The target is the PTS system fructose IIA component from Erysipelothrix.

Target sequence: MIGIIVTGHGRFAEGLSSSVELIAGAQPQYKSVLFLEESGPEKLSSDLKEAIAEVNTGEGVLVFTDLKGGTPFKESVMIAMNHTDVHVLAGTNLPMLLEASLMRLSEPAIYDFAKSLAETGASQVELFEMPEAEEASDDFSDGI

Starting nanobody, numbered sequentially like the target: EVQLVESGGGLVQAGGSLRLSCVASGITFNPPLMAWYRQPPGNERDWVATIVFNSTRYADSVKGRFTVSRDNAKNTLYLQMNSLEPEDTATYYCWDRIRNIWGQGTLVTVSS

Here is the predicted structure of the unmutated complex.
Amino acid sequence: MIGIIVTGHGRFAEGLSSSVELIAGAQPQYKSVLFLEESGPEKLSSDLKEAIAEVNTGEGVLVFTDLKGGTPFKESVMIAMNHTDVHVLAGTNLPMLLEASLMRLSEPAIYDFAKSLAETGASQVELFEMPEAEEASDDFSDGI
Amino acid sequence: EVQLVESGGGLVQAGGSLRLSCVASGITFNPPLMAWYRQPPGNERDWVATIVFNSTRYADSVKGRFTVSRDNAKNTLYLQMNSLEPEDTATYYCWDRIRNIWGQGTLVTVSS
């Protein structure tokens, strides 16, 4: 199945992955790669290459990064430039990882799947707003 | 407290169609990780379909005949069942994976 790598500043990857494990269970072909204060770009690149190789069984790898343009993103893109089966996402949130983890067995081409995941992530970011008062009031008030 | 209520089951002739509904109450938006299961008479529950945010997946026995969809405005999950066969006779349940809650079920009977 498609391999999953999560990487980001500090414990970003570890934190999101703990939520994935809680909700979706233990995930095969799934690795977190941390970018800690003491880490440099060279160590991060080496760790990413190793993790990508570990999770890639021939169906490709999705790399989920935190900030677009940050070091985890840039190092991941540099690796993907040399591998047509590695795709990089940025601005990762929990919905993206849950859909990826739960649906990667049945999915079409890895690129189309990656695009769908980006759409999911964007669609799940919202400010809660109260429903219109008249509509909500109508639904409950008329029951008197 | 979140509750799931299925409806739309009934008696239908083979080749017919039904649309099942699963309404989530006690919440202002649809649960994002949902599934449909069915329990044929005298058997265990079998997986039918899963919806996870924007992705759907179907059991081989229903692929091409059944479609899952959502109406977020109504907090409702749908199962559109077409080209029904007698083997589709079962009580159908919706499931919220995050909360691990089930609806009461709705009976579908497909006559030959």

All structures and binding outcomes here are computed predictions, not measurements.

## Variant 1: R57→A

At first pass, R57→A seems binding-neutral in the prediction. Arginine in the binder's CDR2 rests against target S106, whereas alanine only grazes M103 and S106. A backbone hydrogen bond to target E99 also passes from binder N54 to S55. The long side chain appears dispensable, and the starting design remains the reference.

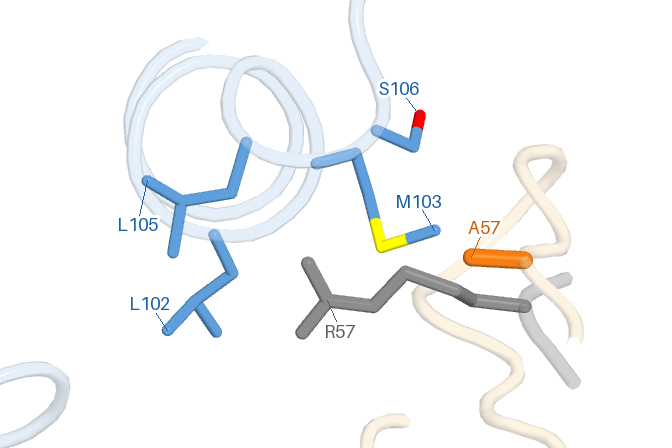
R57→A beside target L102, M103, L105 and S106, with the old side chain gray, the new one orange and target residues blue. Here and below, any dashes link polar atoms that lie close in one sampled model; a bond that most other predictions lack is treated as absent in the text.

## Variant 2: N54→R

Relative to the reference, N54→R strengthens the predicted interaction. This CDR2 asparagine hydrogen-bonds to target T120 and, through its backbone, to E99. Arginine instead lies along E119 and T120 and forms a salt bridge with E119. Its reach and positive charge probably suit this acidic helical surface. The variant becomes the reference.

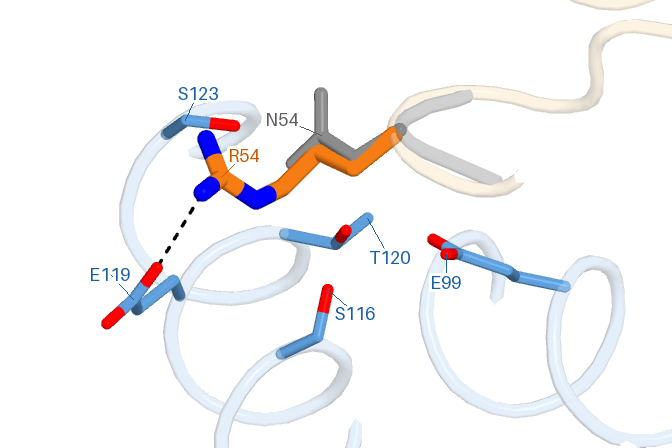
N54→R with target E99, S116, E119, T120 and S123.

## Variant 3: R57→S

Following R57→S, the modelled complex is about equally stable. Arginine now only brushes target L102 and M103, and serine sits just as loosely by M103 and S106. Neither seems to contribute much, and R57 stays.

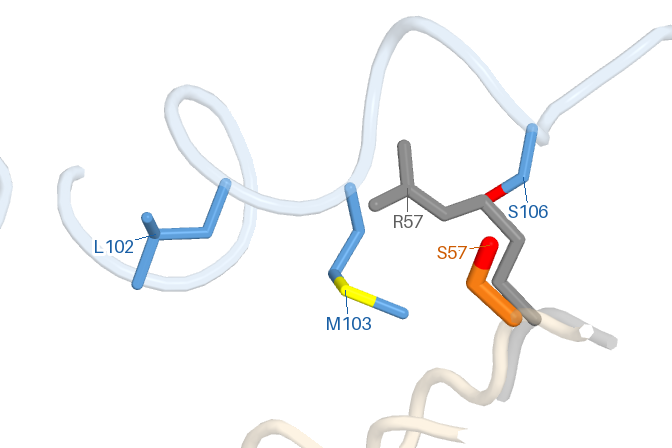
R57→S with target L102, M103 and S106.

## Variant 4: R97→T

Once R97→T is in the sequence, affinity is expected to be far lower. The CDR3 arginine lies against target L102; with threonine, no reliable binding pose emerges. A short, branched side chain may be unable to replace arginine's long aliphatic stem, but without a pose that explanation is tentative. R97 is retained.

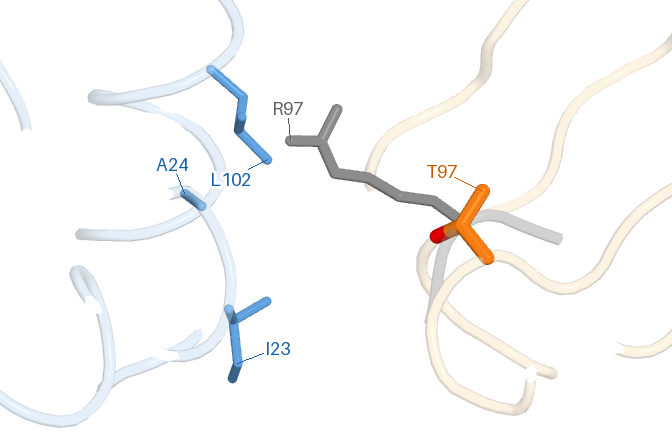
R97→T with target I23, A24 and L102.

## Variant 5: F29→Y + R54→K

Compared with the reference, F29→Y + R54→K produces roughly equivalent predicted binding. Neither aromatic residue at CDR1 position 29 touches the target consistently. Lysine at 54 keeps the packing and salt bridge with target E119 but loses contact with T120. This suggests that a long, positive side chain is what counts, although lysine is not tested alone. Neither replacement is kept.

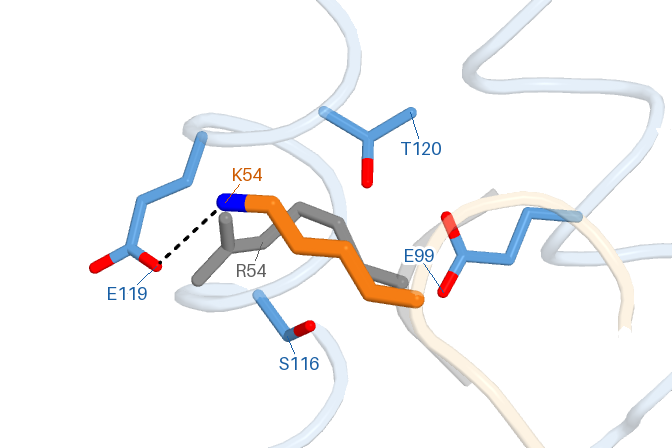
R54→K with target E99, S116, E119 and T120.

## Variant 6: T28→F

In terms of predicted binding, T28→F makes the binder superior to the reference. The CDR1 threonine scarcely reaches target D139, while phenylalanine settles against F128, M130 and P131, toward the target's C-terminus. Covering these nonpolar side chains with an aromatic ring plausibly explains the gain. This is the new reference, carrying F28 and R54.

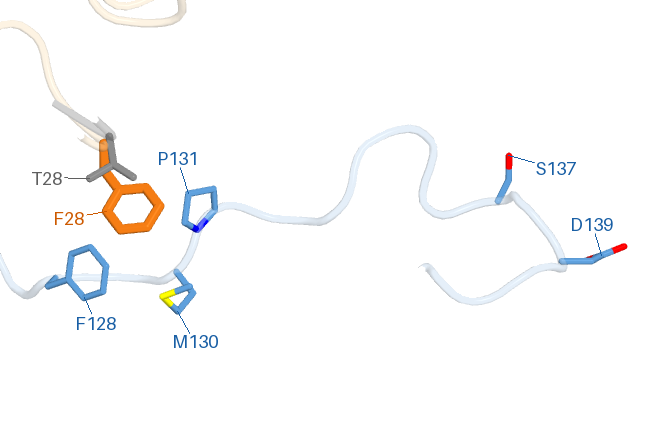
T28→F with target F128, M130, P131, S137 and D139.

## Variant 7: F28→I + R54→Q

F28→I + R54→Q seems to hurt binding in the model. Isoleucine, though hydrophobic, makes no lasting contact in place of the ring's packing on target F128, M130 and P131. Glutamine hydrogen-bonds to target S116 and T120 but, being neutral, gives up the E119 salt bridge. Either loss could be responsible, and both replacements are dropped.

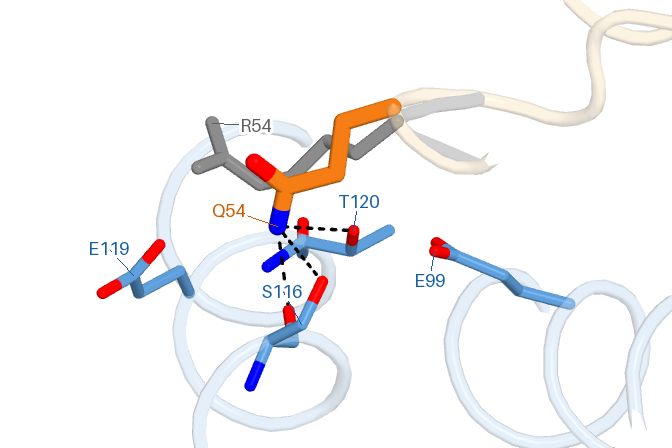
R54→Q with target E99, S116, E119 and T120.

## Variant 8: R54→S + S55→H

Against the reference, R54→S + S55→H makes the predicted interaction much weaker. Serine at 54 only skims target E99 and T120, losing the bonds to S116 and E119. Next along CDR2, histidine still packs against target E99 and M103, but trades S55's backbone and side-chain hydrogen bonds to E99 for one to E107. Binder R97 also loses its bond to the backbone of target A24. The penalty cannot be assigned to one replacement, and neither is kept.

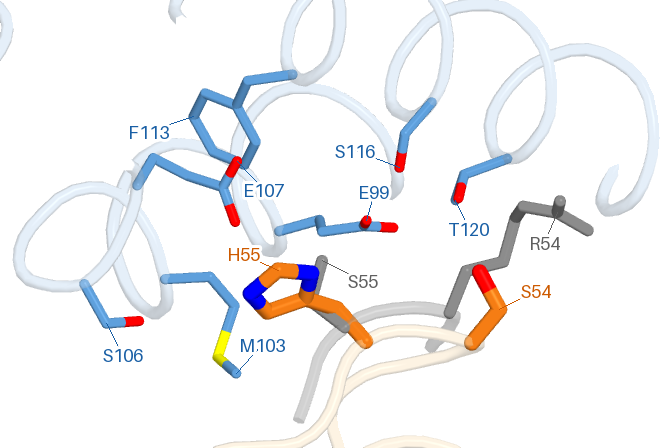
R54→S + S55→H with target E99, M103, S106, E107, F113, S116 and T120.

## Variant 9: R57→S

Following R57→S, this time with F28 present, the complex is predicted to be about as stable as the reference. Arginine's packing against target M103 gives way to glancing contact with M103 and S106. The position again looks tolerant, and the reference is unchanged.

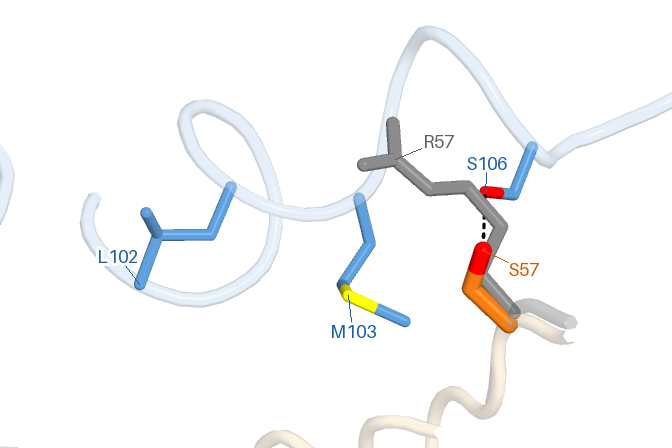
R57→S with target L102, M103 and S106.

## Variant 10: G26→D + P32→N

With G26→D + P32→N in the sequence, predicted affinity is higher. Neither original CDR1 residue has a stable target contact; aspartate has none either, and asparagine only just reaches target Q124. The pose shifts, however. Binder L33 moves from target L102 to L98, R97 gains packing against I23, and F28 leaves F128 and P131.

Replacing glycine and proline changes the shapes a backbone can adopt, so the benefit may come from reseating the loop. Neither replacement can be credited alone, and both enter the reference.

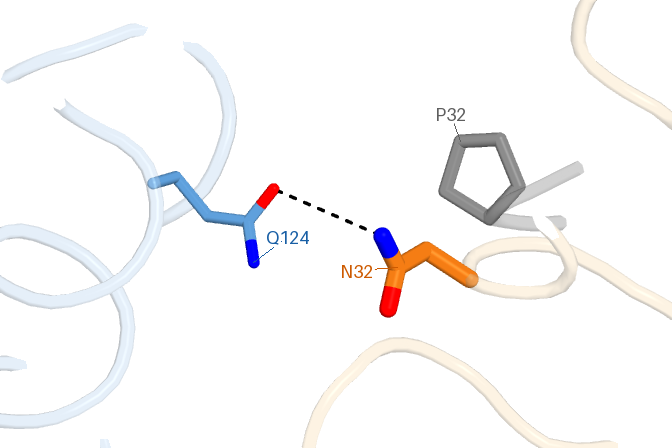
P32→N with target Q124.

## Variant 11: F53→L

F53→L produces looser modelled binding than the reference. Leucine at this CDR2 position touches the same target residues as phenylalanine: P95, E99, T120 and Q124. Elsewhere, binder L33 loses target L98, and R97 loses its packing against I23 and its hydrogen bond to that residue's backbone. The smaller side chain may fill this site between helices less well, so F53 stays.

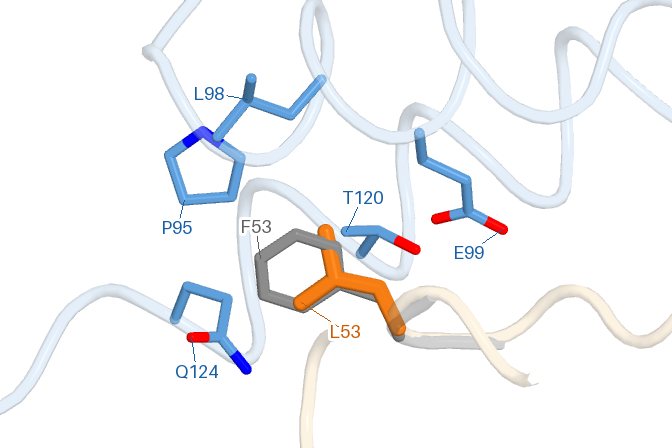
F53→L with target P95, L98, E99, T120 and Q124.

## Variant 12: R54→G

For binding the target, R54→G is predicted to make the binder inferior to the reference. Glycine preserves the backbone hydrogen bond to target E99, but the S116 hydrogen bond, the packing on E119 and T120, and the salt bridge all disappear. This lone replacement supports a real role for the arginine side chain in the model, although glycine's flexibility may add to the cost. R54 remains.

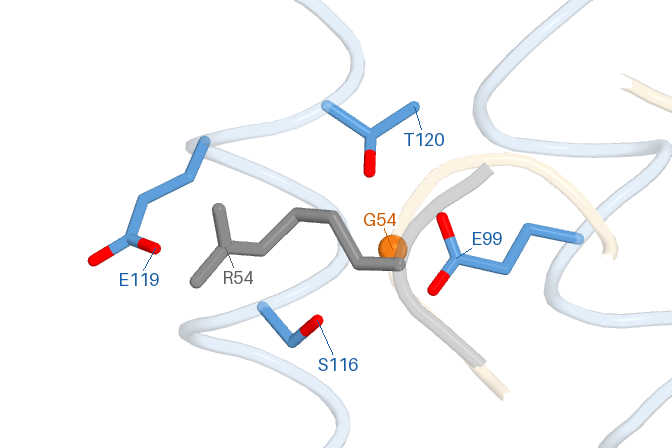
R54→G with target E99, S116, E119 and T120.

## Variant 13: N32→F

N32→F appears binding-neutral in the prediction. Phenylalanine turns a marginal touch on target Q124 into packing, while binder L33 loses target L98 and R97 loses its bond to the I23 backbone. The gain and losses may cancel, and the reference keeps N32.

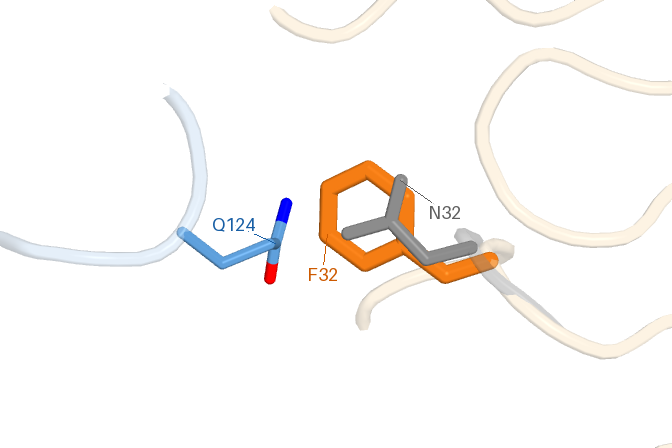
N32→F with target Q124.

## Variant 14: S55→I

Relative to the reference, S55→I greatly weakens the computed interaction. Isoleucine keeps the packing on target E99 and M103 and reaches F113, but serine's backbone and side-chain hydrogen bonds to E99 are gone. Binder R57 gains contact with target M103, while R97 loses its bond to I23. Extra nonpolar contact apparently cannot repay depriving a carboxylate of its partner. S55 stays.

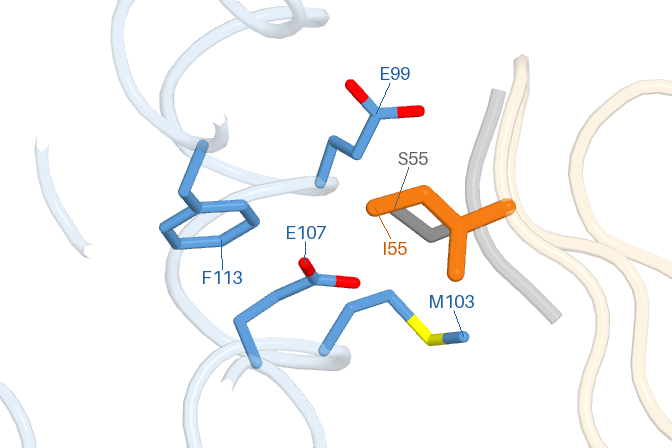
S55→I with target E99, M103, E107 and F113.

## Variant 15: S55→D

After S55→D, the modelled complex is far less stable. Aspartate retains the backbone bond to target E99 and the packing on E99 and M103. It loses the hydroxyl's hydrogen bond, however, and brings negative charge close to target E99 and E107. Repulsion probably compounds the missing bond, and the replacement is discarded.

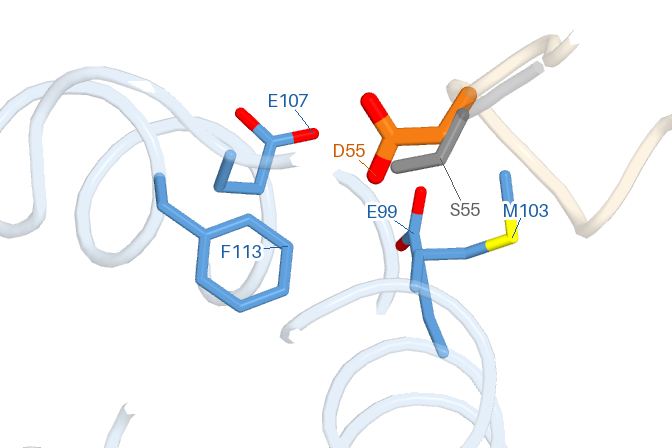
S55→D with target E99, M103, E107 and F113.

## Variant 16: N32→T + F53→L

Once N32→T + F53→L is introduced, affinity is expected to be lower. Threonine gives up asparagine's faint contact with target Q124, and leucine again meets the same target residues as phenylalanine. The contacts explain little, but the result agrees with F53→L alone. Neither replacement is carried forward.

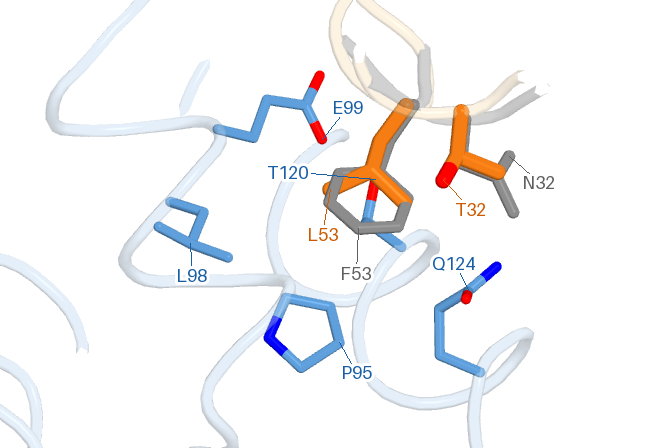
N32→T + F53→L with target P95, L98, E99, T120 and Q124.

## Variant 17: F53→W

Compared with the reference, F53→W gives looser predicted binding. Tryptophan keeps phenylalanine's target partners, adds packing against L98 and hydrogen-bonds to Q124, so the contacts do not account for the decline. Since leucine also fares worse, the site may select for size and shape. F53 is retained.

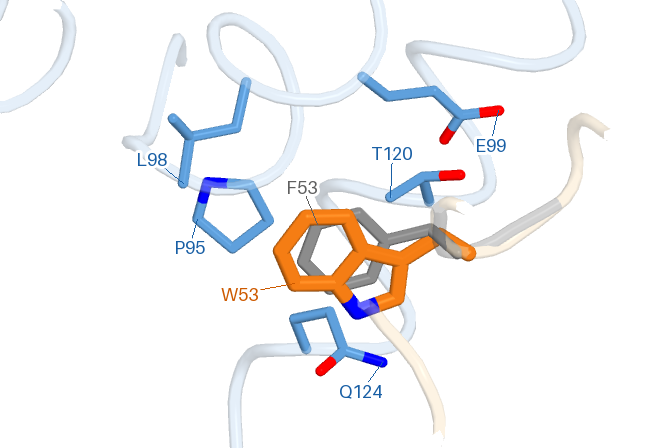
F53→W with target P95, L98, E99, T120 and Q124.

## The resulting design

The best design is variant 10, carrying G26→D + T28→F + P32→N + N54→R. It is predicted to bind far better than the start, with a confidently modelled interface.

Final sequence: EVQLVESGGGLVQAGGSLRLSCVASDIFFNPNLMAWYRQPPGNERDWVATIVFRSTRYADSVKGRFTVSRDNAKNTLYLQMNSLEPEDTATYYCWDRIRNIWGQGTLVTVSS

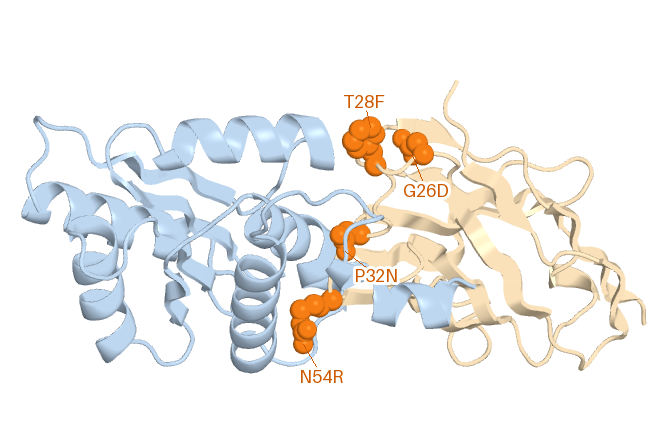
The whole final complex, with the target pale blue, the binder pale orange and side chains that differ from the start as orange spheres.

## What this target wants from a binder

The predictions favor a CDR2 fitted to the target's helices around E99. Binder position 53 prefers phenylalanine, against target P95, E99, T120 and Q124. Position 54 prefers a long, positive side chain that reaches target E119, with arginine best supported. Position 55 favors serine, whose small hydroxyl side chain hydrogen-bonds to target E99.

Alongside these, binder L33, T50 and V52 cover the nonpolar surface of target L98, L102 and M103, although none is varied here. In CDR3, the predictions favor keeping R97, which lies against target I23 and L102 and bonds to the I23 backbone.

In CDR1, D26 and N32 help as a pair, apparently indirectly. F28 helps when introduced, but is not among the final pose's main contacts. Binder position 57 tolerates alanine or serine, and position 32 accepts phenylalanine.

The predictions argue against leucine or tryptophan at binder position 53, short or uncharged residues at 54, bulk or negative charge at 55, and threonine at 97. Added contacts alone do not ensure better predicted binding.